# Editing a nanobody against a VbhA domain protein

The starting design was a 124-residue nanobody that used all three CDR loops to contact a largely helical site on an antitoxin VbhA domain-containing protein from Paenibacillus.

Target: MAVKKTLKTEARSISAPRYALDELETHAKELFEVRAEVLAGAMYGADGELFTVTEVKERIQQFMKAKVD

Starting binder: QVQLVESGGGLVQAGGSLRLSCAASERISDFVSTGWFRQAPGKEREFVAAISMSGSTTDYADSVKGRFTISRDNNKNTISLQMNSLKPEDTAVYYCAASDDIYASGRQERYDHWGQGTQVTVSS

Modelled complex:
Amino acid sequence: MAVKKTLKTEARSISAPRYALDELETHAKELFEVRAEVLAGAMYGADGELFTVTEVKERIQQFMKAKVD
Amino acid sequence: QVQLVESGGGLVQAGGSLRLSCAASERISDFVSTGWFRQAPGKEREFVAAISMSGSTTDYADSVKGRFTISRDNNKNTISLQMNSLKPEDTAVYYCAASDDIYASGRQERYDHWGQGTQVTVSS
Repeated sequence: MAVKKTLKTEARSISAPRYALDELETHAKELFEVRAEVLAGAMYGADGELFTVTEVKERIQQFMKAKVD
Repeated sequence: QVQLVESGGGLVQAGGSLRLSCAASERISDFVSTGWFRQAPGKEREFVAAISMSGSTTDYADSVKGRFTISRDNNKNTISLQMNSLKPEDTAVYYCAASDDIYASGRQERYDHWGQGTQVTVSS
């Protein structure tokens, strides 16, 4: 796609390391301060197999907001 | 391109205190690990302190535990290192570093972004 990304965080997300969900789950508390179950819930149905930490952080934040709201 | 800029270095007498700051060009809470390393003349660069992405986990080299405190201010987008009870052995160039690697904490080869360093000199 020729459309330029309008968000600078997306450019760094493209270059950042990617991890499988089960690997991120073993670090859920230190990375996101959530239990592994919350991470699994937030990522349920997510497209793809490998994720940056920032992508997961954003999905957790949205997931936690939706549960409260 | 991530930029990290250290400040707060200087000359201090043994037993004194200094506070280092590191400002980042990107949101500092989005790095998996941020922290401080140091390098004395003729020695390898060594780990000093790190703080996790959530801010809930801090780690310290044994040589500084109890004397140094790492903290983060998300509003100012900085991390800081409060250095108390300074010793001549603490004399070094101090570097701010950041990583996106979940295994990085304390392992300098896994930090991808580095500041230029600030000199701390502790006189005996």

Numbering is sequential along each chain, not by antibody convention. In CDR1, Glu26 and Asp30 formed salt bridges with target Arg12 and Lys57, respectively. In CDR2, Ser52 and Ser54 hydrogen-bonded to the backbone of target Glu30. In CDR3, Asp100 also paired with target Arg12, while Ile102 and Tyr103 lay against target Glu23 and His27.

All structures and outcomes described here were computed, not measured. Each trial edited the best design so far, called the incumbent.

## Trial 1: M53Q and S56N

M53Q with S56N was predicted to weaken the complex greatly. Binder Met53 had rested on target Val53, while binder Ser56 had grazed target Lys29 and Glu33. The variant had no reliable pose. Polar glutamine may have suited the valine poorly, but that edit was not isolated.

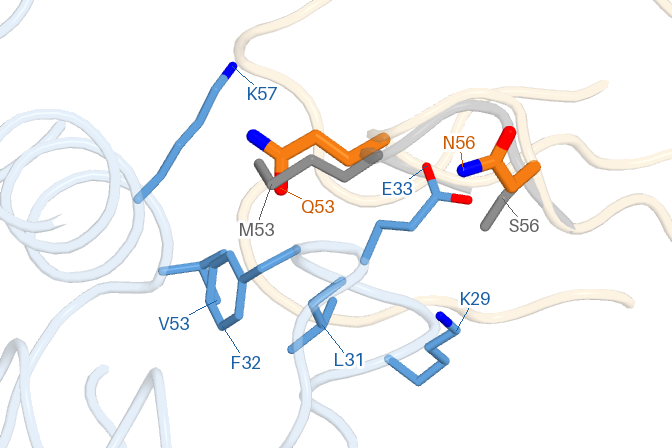
M53Q and S56N overlaid on the earlier pose near target Lys29, Glu33 and Val53, with old side chains gray, new ones orange and target residues blue. Only one of the repeated predictions is pictured each time, with dashes for its possible hydrogen bonds; the text goes by what most predictions agree on, which may be fewer bonds.

## Trial 2: S56R and Y103I

S56R with Y103I made the modelled binder far less sticky, leaving its placement uncertain. Binder Tyr103 had hydrogen-bonded to target Glu23 and lain against target His27. Isoleucine lacks both hydroxyl and ring, and the new arginine may have been unwelcome near target Lys29.

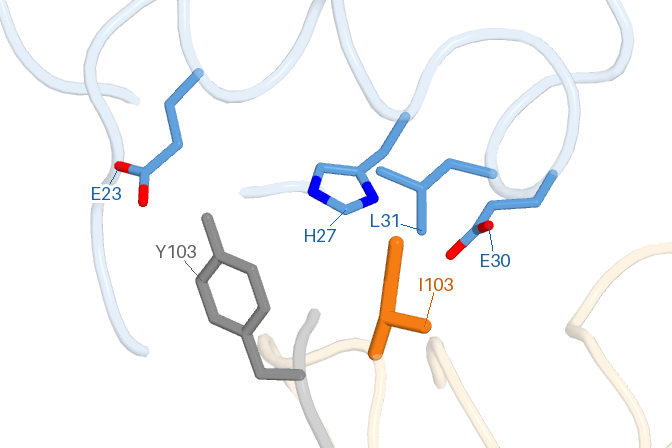
Y103I overlaid on the earlier pose beside target Glu23 and His27.

## Trial 3: S29Y, D30E and D100E

The S29Y, D30E and D100E variant was predicted to engage the target far less strongly than the incumbent. Binder Ser29 had bonded through its backbone to target Lys57, and the two aspartates had paired with target Lys57 and Arg12. No dependable pose emerged although charge was preserved, suggesting a problem of reach or bulk.

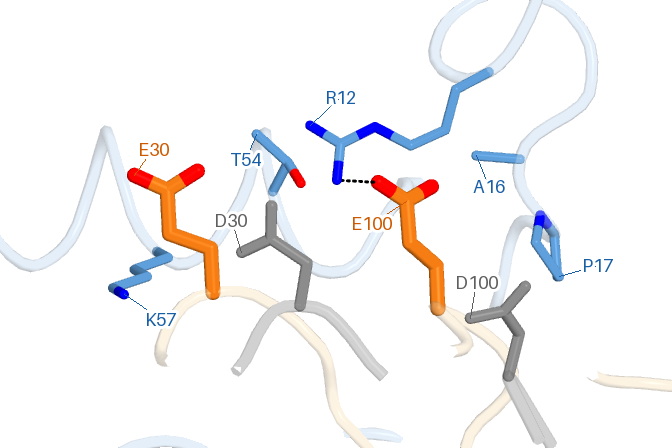
D100E and D30E with target Arg12, Pro17 and Lys57.

## Trial 4: S33Y and M53I

S33Y with M53I strengthened the predicted complex, and both edits were carried forward. Binder Ser33 had made no steady contact, whereas Tyr33 hydrogen-bonded to target Glu30. Binder Ile53 kept methionine's contact with target Val53 and added target Leu31 and Lys57. Binder Thr57 also gained a hydrogen bond to the target Glu30 backbone. Tyrosine's reach and isoleucine's branched nonpolar surface could each have helped.

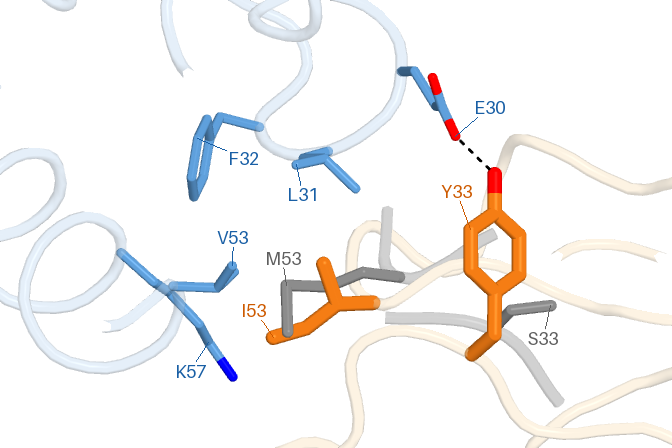
M53I and S33Y with target Glu30, Leu31, Val53 and Lys57.

## Trial 5: S54L and D101S

S54L with D101S sharply lowered predicted affinity. Binder Leu54 gave up serine's hydrogen bond to the target Glu30 backbone and settled against target Phe32 and Lys57. Binder Ser56 took over that bond but traded its hydrogen bond to target Glu33 for packing, and binder Tyr103 stopped packing against target Glu23. Binder position 101 only brushed target Tyr19 before and after. These mixed changes did not clearly explain so large a loss.

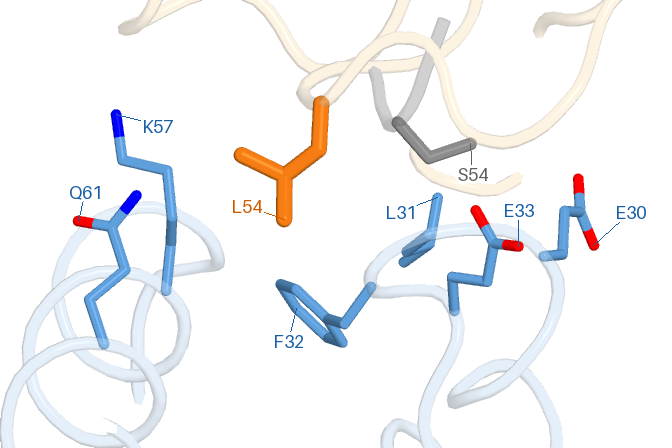
S54L with target Glu30, Phe32, Glu33 and Lys57.

## Trial 6: E26P and Y33H

The E26P and Y33H variant was computed to bind far more weakly than the incumbent and could not be placed reliably. Proline cannot reproduce binder Glu26's salt bridge with target Arg12, and histidine may have been too short to keep binder Tyr33's bond to target Glu30.

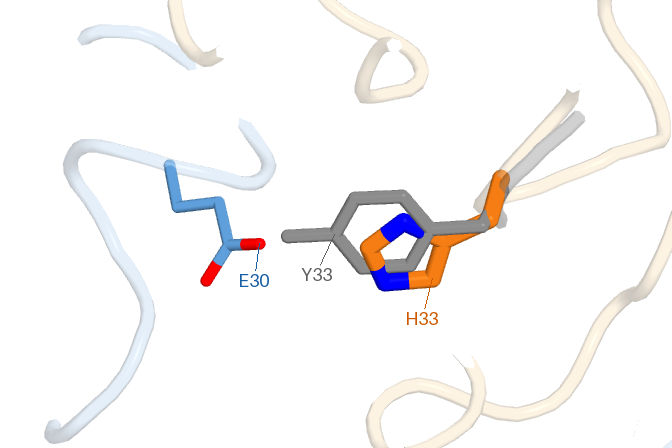
Y33H beside target Glu30.

## Trial 7: F31T and Y103H

F31T with Y103H greatly weakened the modelled complex. Binder Phe31 had leaned on target Arg12, and binder Tyr103 on target Glu23 and His27. Both replacements were smaller and more polar, so packing may have suffered, though no trustworthy pose was available to show it.

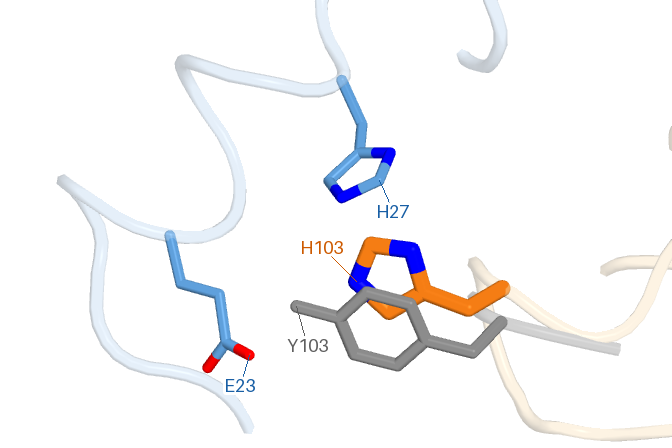
Y103H overlaid on the earlier pose near target Glu23 and His27.

## Trial 8: S29M, I53V and I102V

S29M, I53V and I102V were predicted to make the binder far less sticky, and its pose was unresolved. Both isoleucines had touched target Leu31, with binder Ile102 also covering target Tyr19 and His27. Shortening them may have loosened this packing, while methionine may have disturbed the backbone bond from binder position 29 to target Lys57.

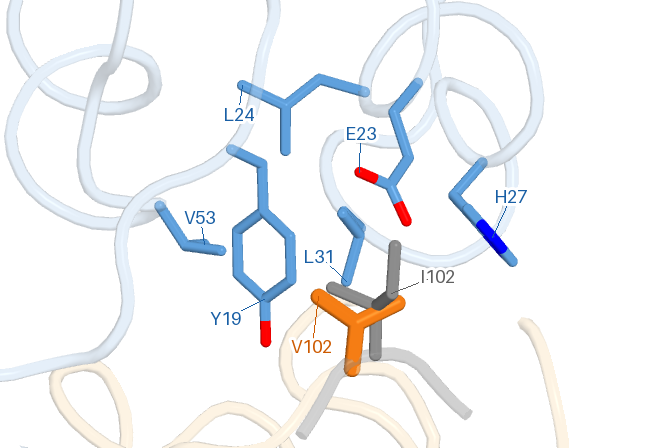
I102V with target Tyr19, His27 and Leu31.

## Trial 9: E26Y, I102V and Y103F

The E26Y, I102V and Y103F variant had far weaker predicted binding than the incumbent, with no credible pose. The edits removed the charge that paired with target Arg12, trimmed the side chain against target Tyr19 and deleted the hydroxyl suited to bonding target Glu23. Any of these could have contributed.

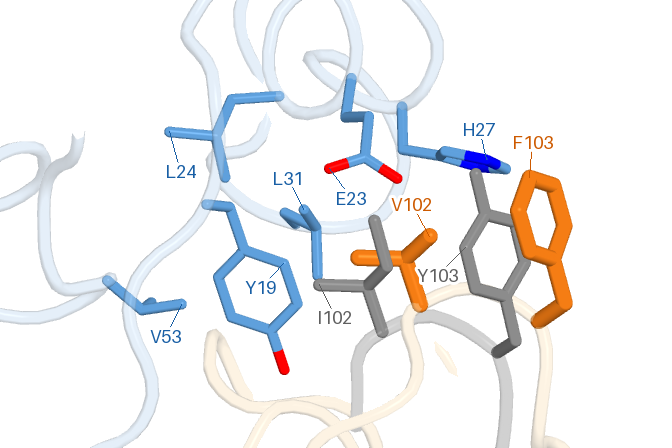
I102V and Y103F with target Tyr19, Glu23 and His27.

## Trial 10: F31L, S54L and S105R

F31L, S54L and S105R were predicted to strengthen the complex, and all three entered the new incumbent. Binder Leu31 lost phenylalanine's contact with target Arg12, and binder Arg105 just reached target Glu30, where serine had made no steady contact. Binder Leu54 again met target Phe32 and Lys57, and binder Ser56 again moved its hydrogen bond from target Glu33 to the Glu30 backbone.

Leucine plausibly suited the aromatic ring and lysine's hydrocarbon stem. However, it had made the same contacts in trial 5, so the accompanying edits apparently decided the difference, in a way the contacts did not explain.

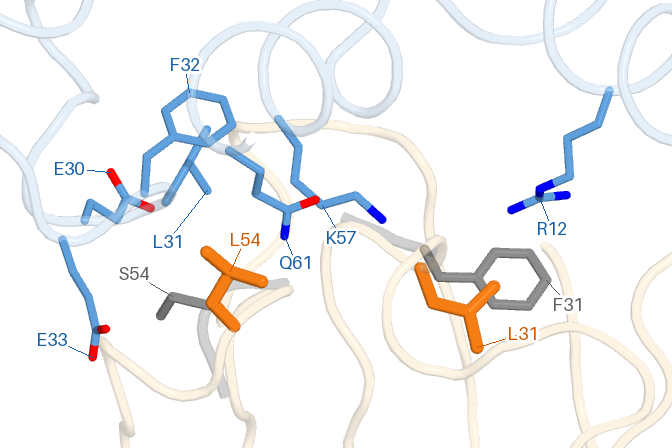
S54L and F31L with target Arg12, Phe32 and Lys57.

## Trial 11: S52L, I102L and R107S

S52L, I102L and R107S cut computed affinity steeply. Binder Leu52 replaced serine's hydrogen bond to the target Glu30 backbone with packing against target Glu30 and Leu31. Binder Tyr33 also lost its bond to that glutamate, and binder Leu54 shifted off target Lys57. Binder Leu102 kept isoleucine's contacts and added target Val53, while binder position 107 still had no steady partner. The extra packing seemingly failed to repay the lost hydrogen bonds.

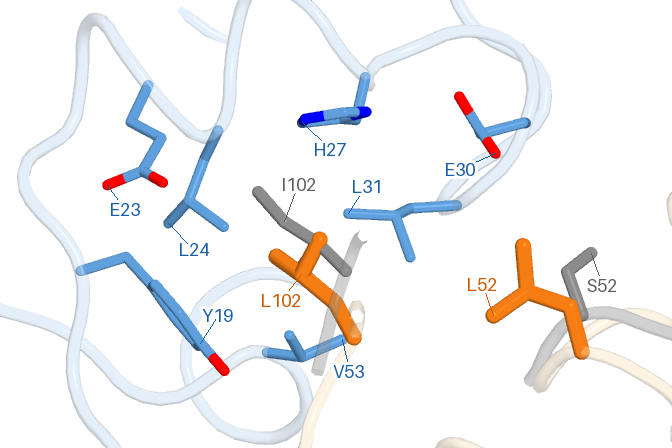
I102L and S52L with target Tyr19, Glu30, Leu31 and Val53.

## Trial 12: D30S, V32I and R105N

The D30S, V32I and R105N variant was predicted to hold the target far less firmly than the incumbent, and its position was uncertain. Binder Asp30 had paired with target Lys57, despite the like charge of target Glu58 nearby. Losing that bridge, or crowding target Val53 with isoleucine, may have mattered more than binder Arg105's marginal contact with target Glu30.

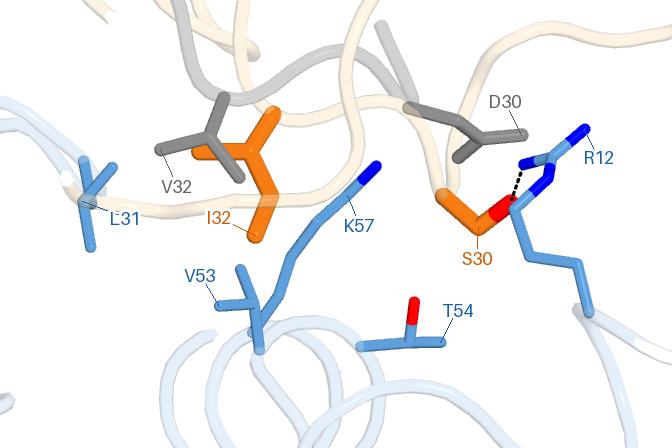
D30S and V32I with target Val53 and Lys57.

## Trial 13: L31I, Y33R and D100N

L31I, Y33R and D100N severely weakened the computed complex, leaving no reliable pose. Binder Leu31 had lacked a steady partner, but binder Tyr33 had bonded to target Glu30 and binder Asp100 had rested on target Pro17. Arginine could in principle pair with glutamate, yet no benefit was evident in this combination.

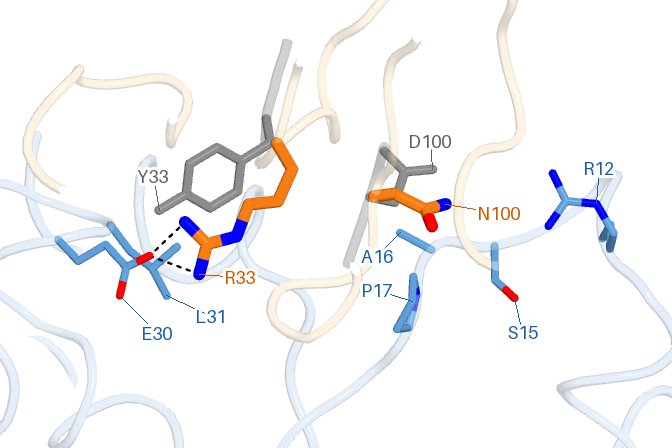
D100N and Y33R with target Pro17 and Glu30.

## Trial 14: D30Q and Y33E

D30Q with Y33E left the modelled binder far less sticky and without a settled pose. Glutamine removed the charge that paired with target Lys57, while glutamate replaced the tyrosine bonded to target Glu30 and probably introduced repulsion.

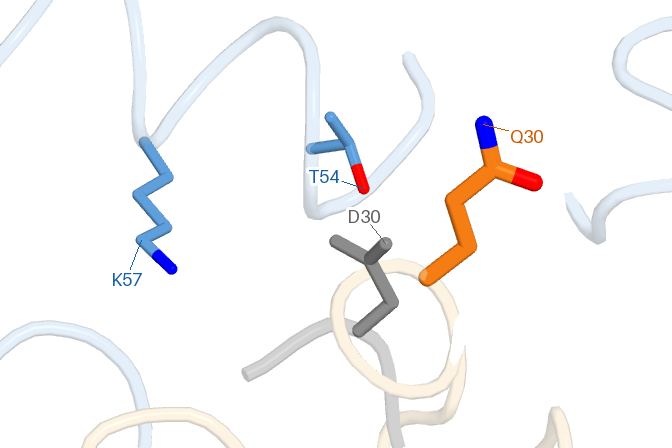
D30Q beside target Thr54 and Lys57.

## Trial 15: I53R and I102V

The I53R and I102V variant was predicted to bind far less strongly than the incumbent. Both isoleucines had contacted target Leu31, and the new contacts could not be established. A long charged side chain and a shortened one may both have fitted this nonpolar patch poorly.

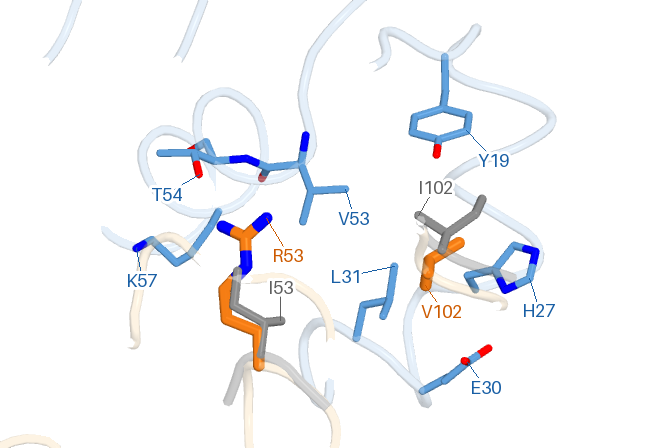
I102V and I53R overlaid on the earlier pose near target Tyr19, His27 and Leu31.

## Trial 16: E26Q, D30G and I53F

E26Q, D30G and I53F were predicted to weaken the complex greatly, and no dependable pose emerged. Binder Glu26 had only skimmed target Arg12 in the incumbent. Likelier causes were glycine's inability to form the salt bridge with target Lys57 and phenylalanine's bulk against target Leu31.

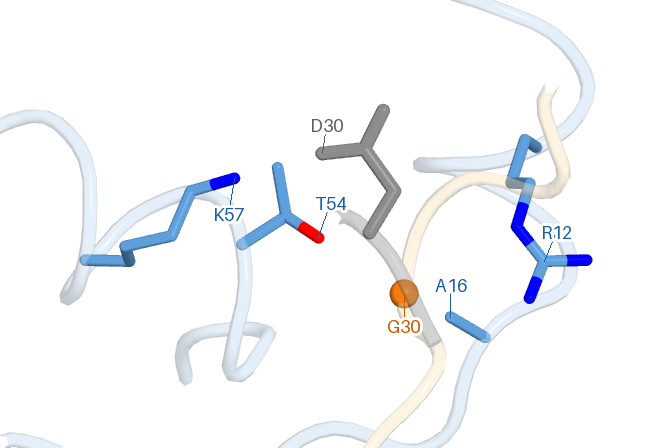
D30G overlaid on the earlier pose near target Thr54 and Lys57.

## The final design and what the target favored

The best design came from trial 10 and carried F31L, S33Y, M53I, S54L and S105R. Its interface was confidently modelled, and its predicted binding was far better than that of the starting design.

Final binder: QVQLVESGGGLVQAGGSLRLSCAASERISDLVYTGWFRQAPGKEREFVAAISILGSTTDYADSVKGRFTISRDNNKNTISLQMNSLKPEDTAVYYCAASDDIYARGRQERYDHWGQGTQVTVSS

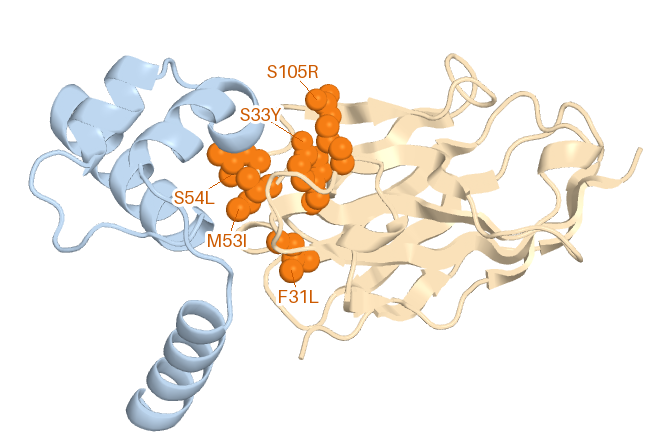
The final complex, with the target pale blue, the binder pale orange and side chains that differ from the start as orange spheres.

The predictions favored nonpolar packing combined with specific polar contacts. Binder Ile53 and Ile102 covered target Leu31, with Ile102 extending to target Tyr19 and His27. Binder Val32 met target Val53, and binder Leu54 met target Phe32 and Lys57, although its edit appeared in both a gain and a loss.

The favored polar side chains mostly carried hydroxyls. Binder Tyr33 bonded to target Glu30, and the smaller Ser52, Ser56 and Thr57 of CDR2 held that residue's backbone. Binder Tyr103 bonded to target Glu23, and binder Asp30 supplied a short acidic partner for target Lys57. The original salt bridges to target Arg12 did not persist.

The predictions disfavored variants that replaced binder Asp30, Tyr33, Ile102 or Tyr103, put leucine at binder position 52, or made binder position 53 polar, charged, aromatic or smaller. Because every trial combined edits, these preferences for individual positions remain inferences.